# Side-chain changes in a minibinder against a DUF3833 domain-containing protein

The binder covered a surface of strands and loops on its target, a DUF3833 domain-containing protein from Pseudomonadota. There, a phenylalanine and two valines formed a hydrophobic patch bordered by acidic and basic side chains. The binder was a helical minibinder of 94 residues. However plausible, the structures and binding effects described here were computed, not measured.

Target sequence: MPRPSLAAALALAATLSGCGGQSLDDYAAGTPRLDLREYLDGPLAASGIFFGRSGEAELRFTVDMVGEWEGSTGTLAEDFVYSDGRTEQRTWTLTFTDDRNFTATAHDVEGEAVGAQSGSAATMRYRLRLKREGGDEITVSMEDWFYLTEDGTLINRARMSKFGVTVGELIVTFRKLPR

Starting binder: SILQELKAEFAEIAKKLNPAQRQEMENFVAGMQQHLAESEPGDLTDEALQNNQDVVEEILGDFHKRNPDVPAETVKQLISVIKKILAQLYKEKR

Structure prediction before any mutation:
Amino acid sequence: MPRPSLAAALALAATLSGCGGQSLDDYAAGTPRLDLREYLDGPLAASGIFFGRSGEAELRFTVDMVGEWEGSTGTLAEDFVYSDGRTEQRTWTLTFTDDRNFTATAHDVEGEAVGAQSGSAATMRYRLRLKREGGDEITVSMEDWFYLTEDGTLINRARMSKFGVTVGELIVTFRKLPR
Amino acid sequence: SILQELKAEFAEIAKKLNPAQRQEMENFVAGMQQHLAESEPGDLTDEALQNNQDVVEEILGDFHKRNPDVPAETVKQLISVIKKILAQLYKEKR
Repeated sequence: MPRPSLAAALALAATLSGCGGQSLDDYAAGTPRLDLREYLDGPLAASGIFFGRSGEAELRFTVDMVGEWEGSTGTLAEDFVYSDGRTEQRTWTLTFTDDRNFTATAHDVEGEAVGAQSGSAATMRYRLRLKREGGDEITVSMEDWFYLTEDGTLINRARMSKFGVTVGELIVTFRKLPR
Repeated sequence: SILQELKAEFAEIAKKLNPAQRQEMENFVAGMQQHLAESEPGDLTDEALQNNQDVVEEILGDFHKRNPDVPAETVKQLISVIKKILAQLYKEKR
């Protein structure tokens, strides 16, 4: 019985990976260059939309943020206001291990978020505890991508999945505010 | 093993699907196993199981809306076996 070829084994492994279609290195030569340690410093504002499984916009929100950095460690305090009247607060603590790689924690994140930045983009993956209407809590997987545009707007596209199936998406735009 | 028997039952039901639909359901079950592998044992409560059983129904309901050619009975069979797989994964990880 002949052994499967290396090419056949690689094709099978690729079909099982199931991850999104982009790599961070695709953006390495991109401009303007994004450095979250610089971008997420001082006051910022964001606006976002959550899209459900149907593709409809289900929730809108704004976020007031303040980032503060001491060397390779920073905090990003976030104050959310949702269109349904709820408010929420989250503070991220981010730790860069080099100019590319970072981890982050927050009260509603299981374990650590793992992220990296390159060129005009950044990405972060984490598991998020969500309270659903009716009080049910589920844990979802998050894949956030961040893209810096020429006018200084940072666009975040986040995919929310459960059991490997997309169950929602967020689009969030950030702008730095004057100090 | 019980899990292997349930996966075999899933595979037989999935034969009723076209190749793209089958791949989607196979990916869902694989993603479910990955989710459990990444979960902390303390997070695998009876409440979490019930909440995730409800999510299975929601995801399969959406699958059916996108695939109206799949018979309702086949979707019900998929929901049933996938729920059993999830419950078995919980038993084995706790």

At the start, binder residues F28, M32 and H35 of helix 2, N52 of helix 3 and L86 of helix 4 surrounded the target's loop residue F163. The binder's I59 lay against target V165 and V167. Binder E38 formed a salt bridge with target R127, as did binder E58 with target R53 and R132.

Each candidate was made from, and compared with, the working design, meaning the best design up to that point.

## 1. Candidate N27->W

The predicted effect of N27->W was to reduce binding. In helix 2, N27 had only grazed the target's F163. The variant could not be placed reliably on the target, so its contacts were unknown, although a large indole ring may have been hard to fit at this edge. The starting binder remained the working design.

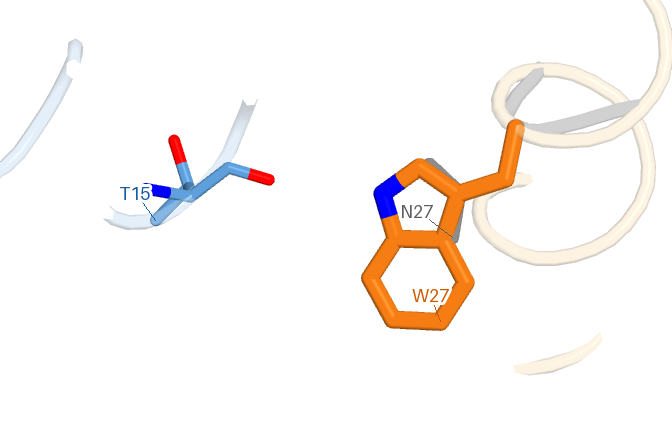
N27->W laid onto the earlier pose near target T15, with the old side chain in gray, the new one in orange and the target residue in blue. In every panel, a dashed line is a polar contact in that particular model; the text goes by what most predictions agree on, which may be fewer bonds.

## 2. Candidate F28->W

F28->W was flagged as probably binding far more loosely than the working design. From helix 2, F28 had rested against target F163 and V165, whereas the variant had no dependable binding arrangement. Tryptophan is also aromatic but larger, which suggests that shape mattered here as well as hydrophobicity. F28 was retained.

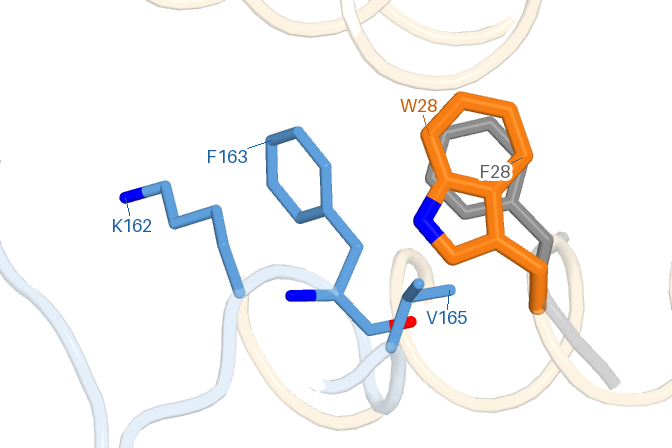
F28->W laid onto the earlier pose, with target K162, F163 and V165.

## 3. Candidate D54->N

The complex with the D54->N variant was predicted to be tighter. D54, in helix 3, had held a negative charge close to the target's D136. Asparagine, similar in size but neutral, made no lasting target contact, so the gain probably came from relieving repulsion. D54->N entered the working design.

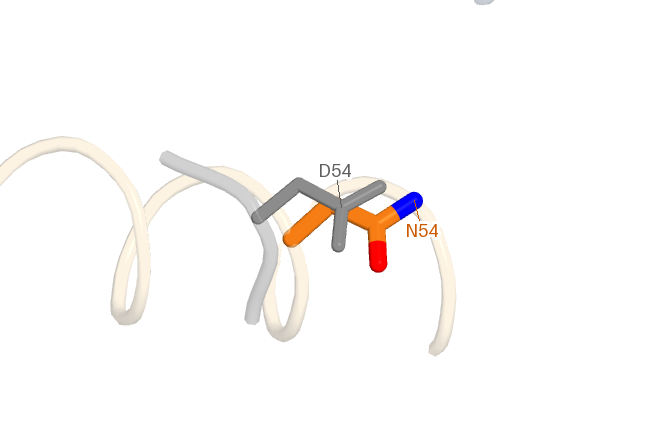
D54->N, with no target residue near enough to be drawn.

## 4. Candidate M32->Y + N52->L

After M32->Y + N52->L, the binder was expected to hold the target far more loosely. M32 in helix 2 and N52 in helix 3 had both leaned on target F163, and N52 had also hydrogen-bonded to target K162. No trustworthy complex emerged for the variant. Tyrosine may have crowded F163, and a leucine side chain cannot form that hydrogen bond, but the two effects could not be separated. Neither change was kept.

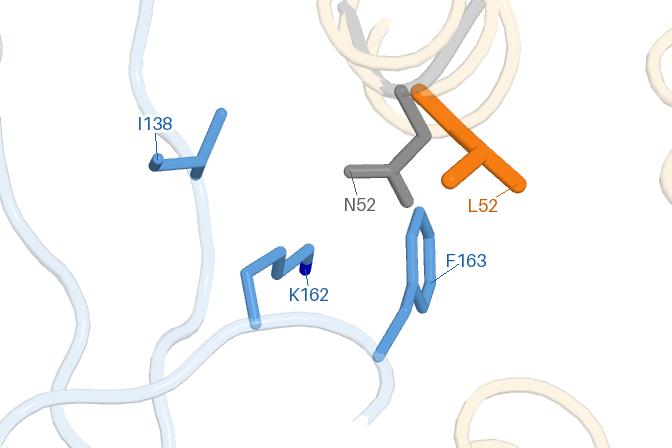
N52->L laid onto the earlier pose, with target I138, K162 and F163.

## 5. Candidate R66->Y

Under R66->Y, the computed affinity hardly moved. R66, in helix 3, had sat near another positive charge, the target's R53. Tyrosine removed that pairing and brushed target R53 and S54. The repulsion may have been too mild for its removal to matter, and R66 stayed.

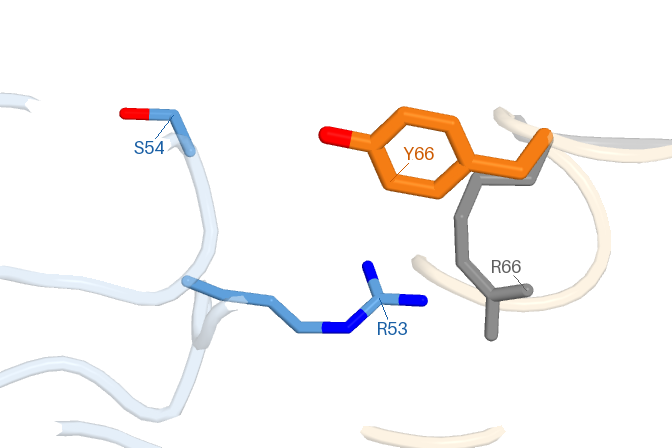
R66->Y beside target R53 and S54, with the old binder laid onto the new pose.

## 6. Candidate M32->V

When M32->V was introduced, predicted binding improved. Valine preserved the contact between this helix 2 position and target F163, while the binder's V55 regained the packing against target K162 seen at the start. A shorter, less flexible hydrophobic side chain may have let the helices settle better around the target loop. The change was carried forward.

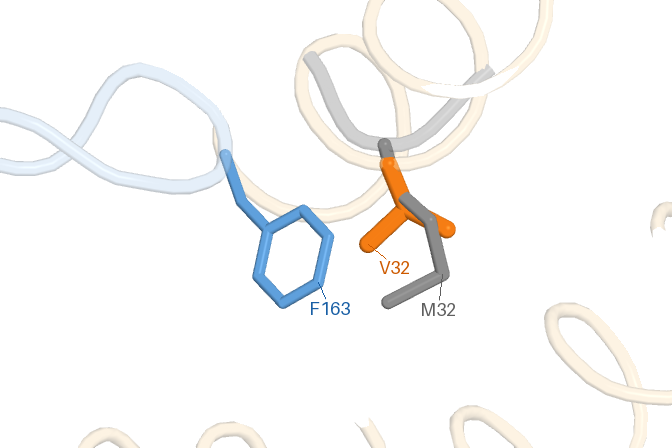
M32->V beside target F163, with the old binder laid onto the new pose.

## 7. Candidate G31->V

What G31->V did to modelled binding was to reduce it sharply. G31, in helix 2, had lightly touched target F163 and G164, and with valine the binder's placement became uncertain. Glycine has no side chain, so it plausibly left room for the target loop that a branched residue took away. The working design kept G31.

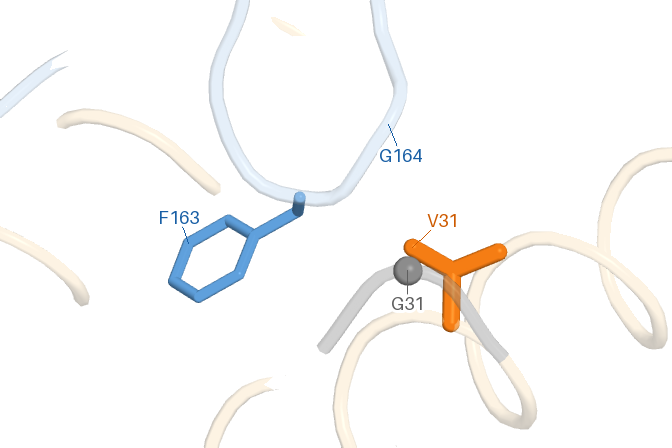
G31->V with target F163 and G164.

## 8. Candidate D43->S

D43->S came out as probably indistinguishable from the working design in predicted binding. D43, in a binder loop, had been near the similarly charged target E110, while serine had no persistent partner. A loop may be mobile enough to ease such repulsion by itself. The change was not adopted from this candidate.

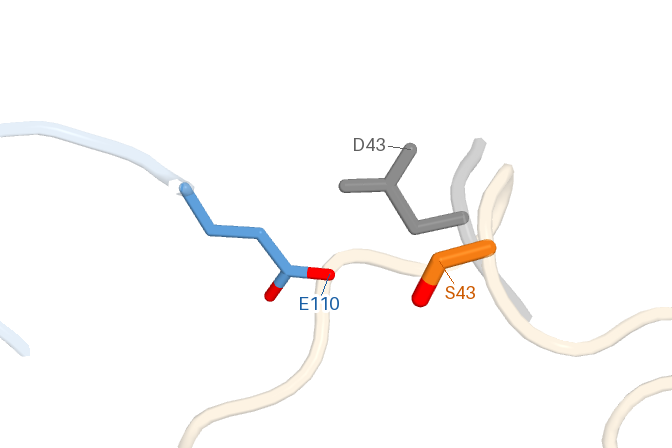
D43->S with target E110.

## 9. Candidate I59->V

The modelled complex with the I59->V variant was less tight. I59 had reached from helix 3 to target V165 and V167, but valine, one carbon smaller, maintained neither contact. The binder also shifted, separating its V55 from target K162 and breaking the salt bridge from its E58 to target R53. Reaching the hydrophobic patch apparently helped hold the helix in place, and the change was dropped.

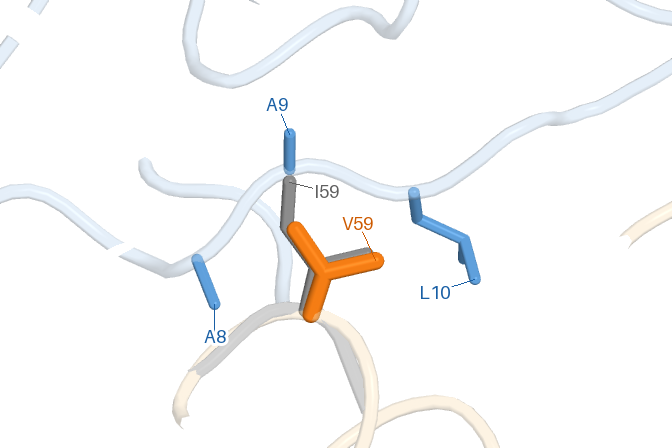
I59->V near target A8, A9 and L10, with the old binder laid onto the new pose.

## 10. Candidate S80->E

After S80->E, the binder was predicted to grip the target about as tightly as before. Neither serine nor glutamate at this helix 4 position engaged the target consistently, so the added charge presumably had little to act on. The working design was unchanged.

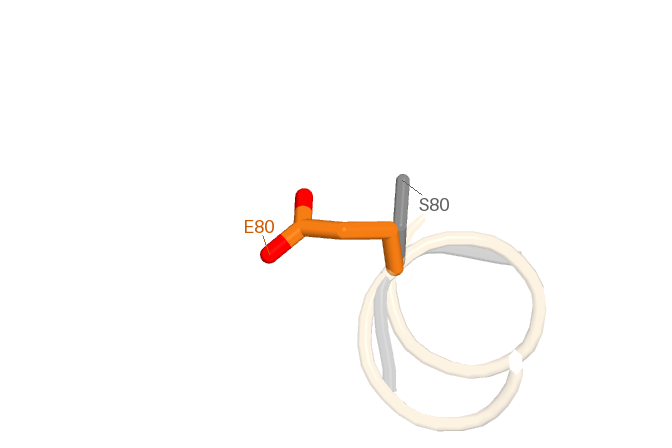
S80->E, with no target residue close enough to appear.

## 11. Candidate N51->H

Under N51->H, the predicted affinity fell steeply. N51, in helix 3, had lain against target D136 and hydrogen-bonded to the backbone of target E137. Histidine instead hydrogen-bonded to target R132 and pressed against both R132 and I138. The binder moved, and its V55 lost contact with target I138. The new interactions seemingly could not replace a backbone bond that helped position the helix. N51 was retained.

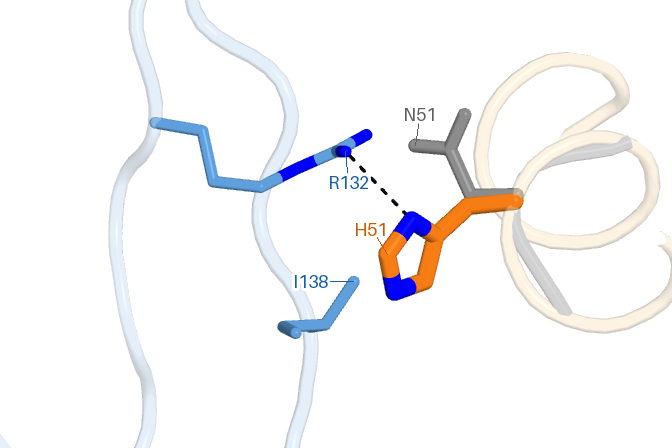
N51->H with target R132 and I138, the old binder laid onto the new pose.

## 12. Candidate D43->E + V56->A

Introducing D43->E + V56->A left computed binding essentially unchanged. In the binder loop, the longer E43 formed a salt bridge with target R127, but also lay against the negatively charged target E110. In helix 3, alanine skimmed target F163 much as valine had, and the binder's L86 picked up contact with that ring. Gains and costs may have cancelled, or all may have been small. Both changes were set aside.

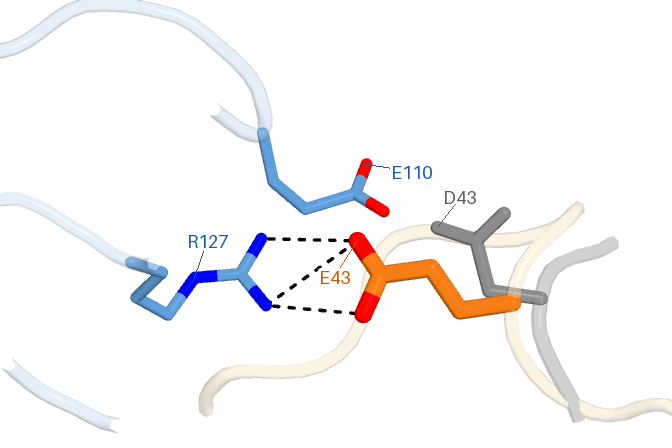
D43->E with target E110 and R127.

## 13. Candidate N52->D

The expected effect of N52->D was to improve binding. At this helix 3 position, the hydrogen bond to target K162 became a salt bridge, and contact with target F163 survived. The binder's H35 also gained a hydrogen bond to K162 and packing against target T139 and K162. Aspartate probably suited the site because it complemented the lysine's charge with almost no change in shape. It joined the working design.

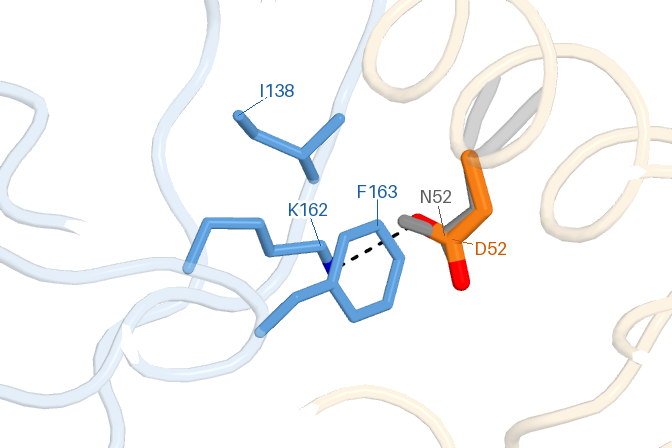
N52->D with target I138, K162 and F163.

## 14. Candidate H35->D

H35->D was flagged as probably level with the working design in predicted affinity. From helix 2, H35 had contacted target T139, K162 and F163, with a hydrogen bond to K162. Aspartate kept only F163 as a partner but hydrogen-bonded to its backbone, which may have offset the losses. H35 stayed.

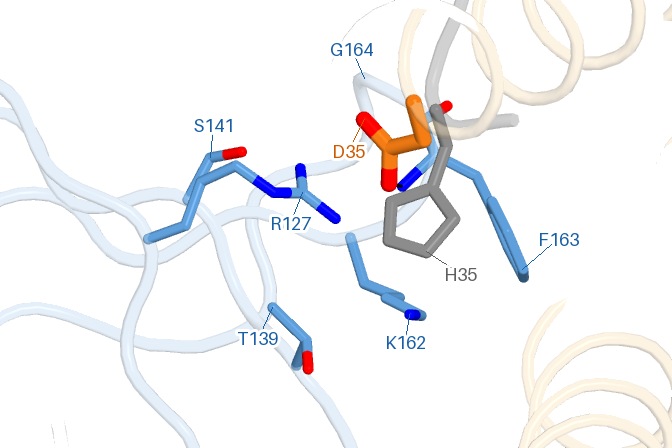
H35->D among target R127, T139, S141, K162, F163 and G164.

## 15. Candidate D43->S + I59->L

The complex with the D43->S + I59->L variant was computed to be tighter. In the binder loop, D43 had rested against the like-charged target E110, which serine only grazed. In helix 3, I59 had by then been contacting only target V165, whereas leucine covered both V165 and V167. The binder's V56 also settled against target F163. Leucine was the likelier source of the gain, since D43->S alone had made no clear difference, albeit in an earlier working design. Both changes were kept.

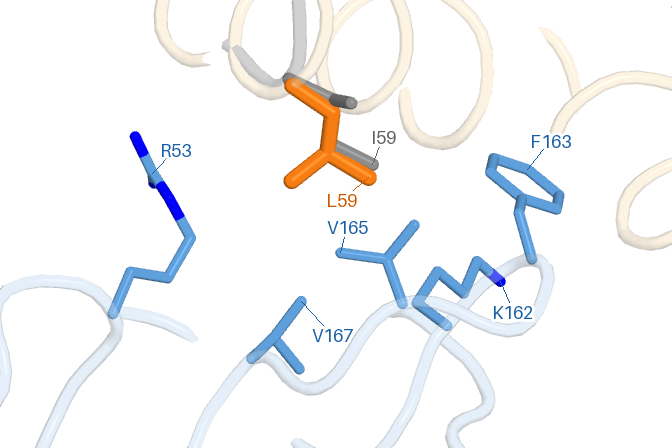
I59->L with target R53, K162, F163, V165 and V167.

## The final design and what the target favored

The best design overall carried M32->V + D43->S + N52->D + D54->N + I59->L. It was predicted to bind far better than the start, and its interface was modelled with confidence.

Final binder: SILQELKAEFAEIAKKLNPAQRQEMENFVAGVQQHLAESEPGSLTDEALQNDQNVVEELLGDFHKRNPDVPAETVKQLISVIKKILAQLYKEKR

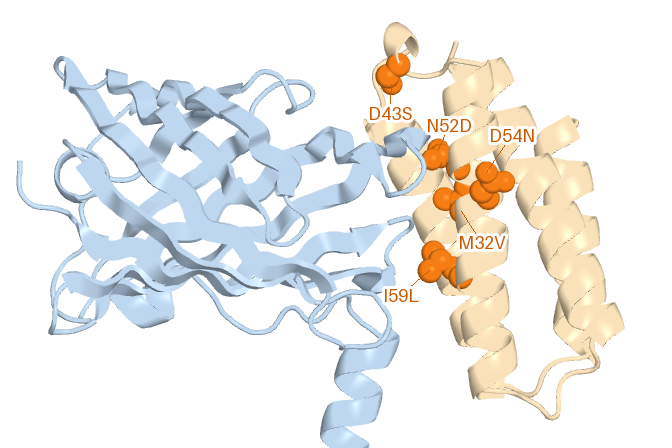
The whole final complex, with the target in pale blue, the binder in pale orange and the side chains that differ from the start as orange spheres.

The predictions favored a close-fitting hydrophobic cradle for target F163, built from binder F28, V32, V55, V56 and L86. Phenylalanine suited position 28, compact valine suited 32, and glycine at 31 appeared to leave needed space. At 59, they favored a hydrophobic side chain large enough to span target V165 and V167, as leucine did.

Around that core, they favored aspartate at binder position 52 opposite target K162, asparagine at 51 for the backbone of target E137, and a neutral residue at 54 near target D136. Binder E38 paired with target R127, E58 with target R53 and R132, and D62 with target R53, although these three acids were never varied. Binder positions 35, 43, 66 and 80 tolerated the alternatives tried.

The predictions argued against extra bulk at binder positions 27, 28 and 31, histidine at 51, a negative charge at 54, a smaller side chain at 59, and tyrosine at 32 combined with leucine at 52.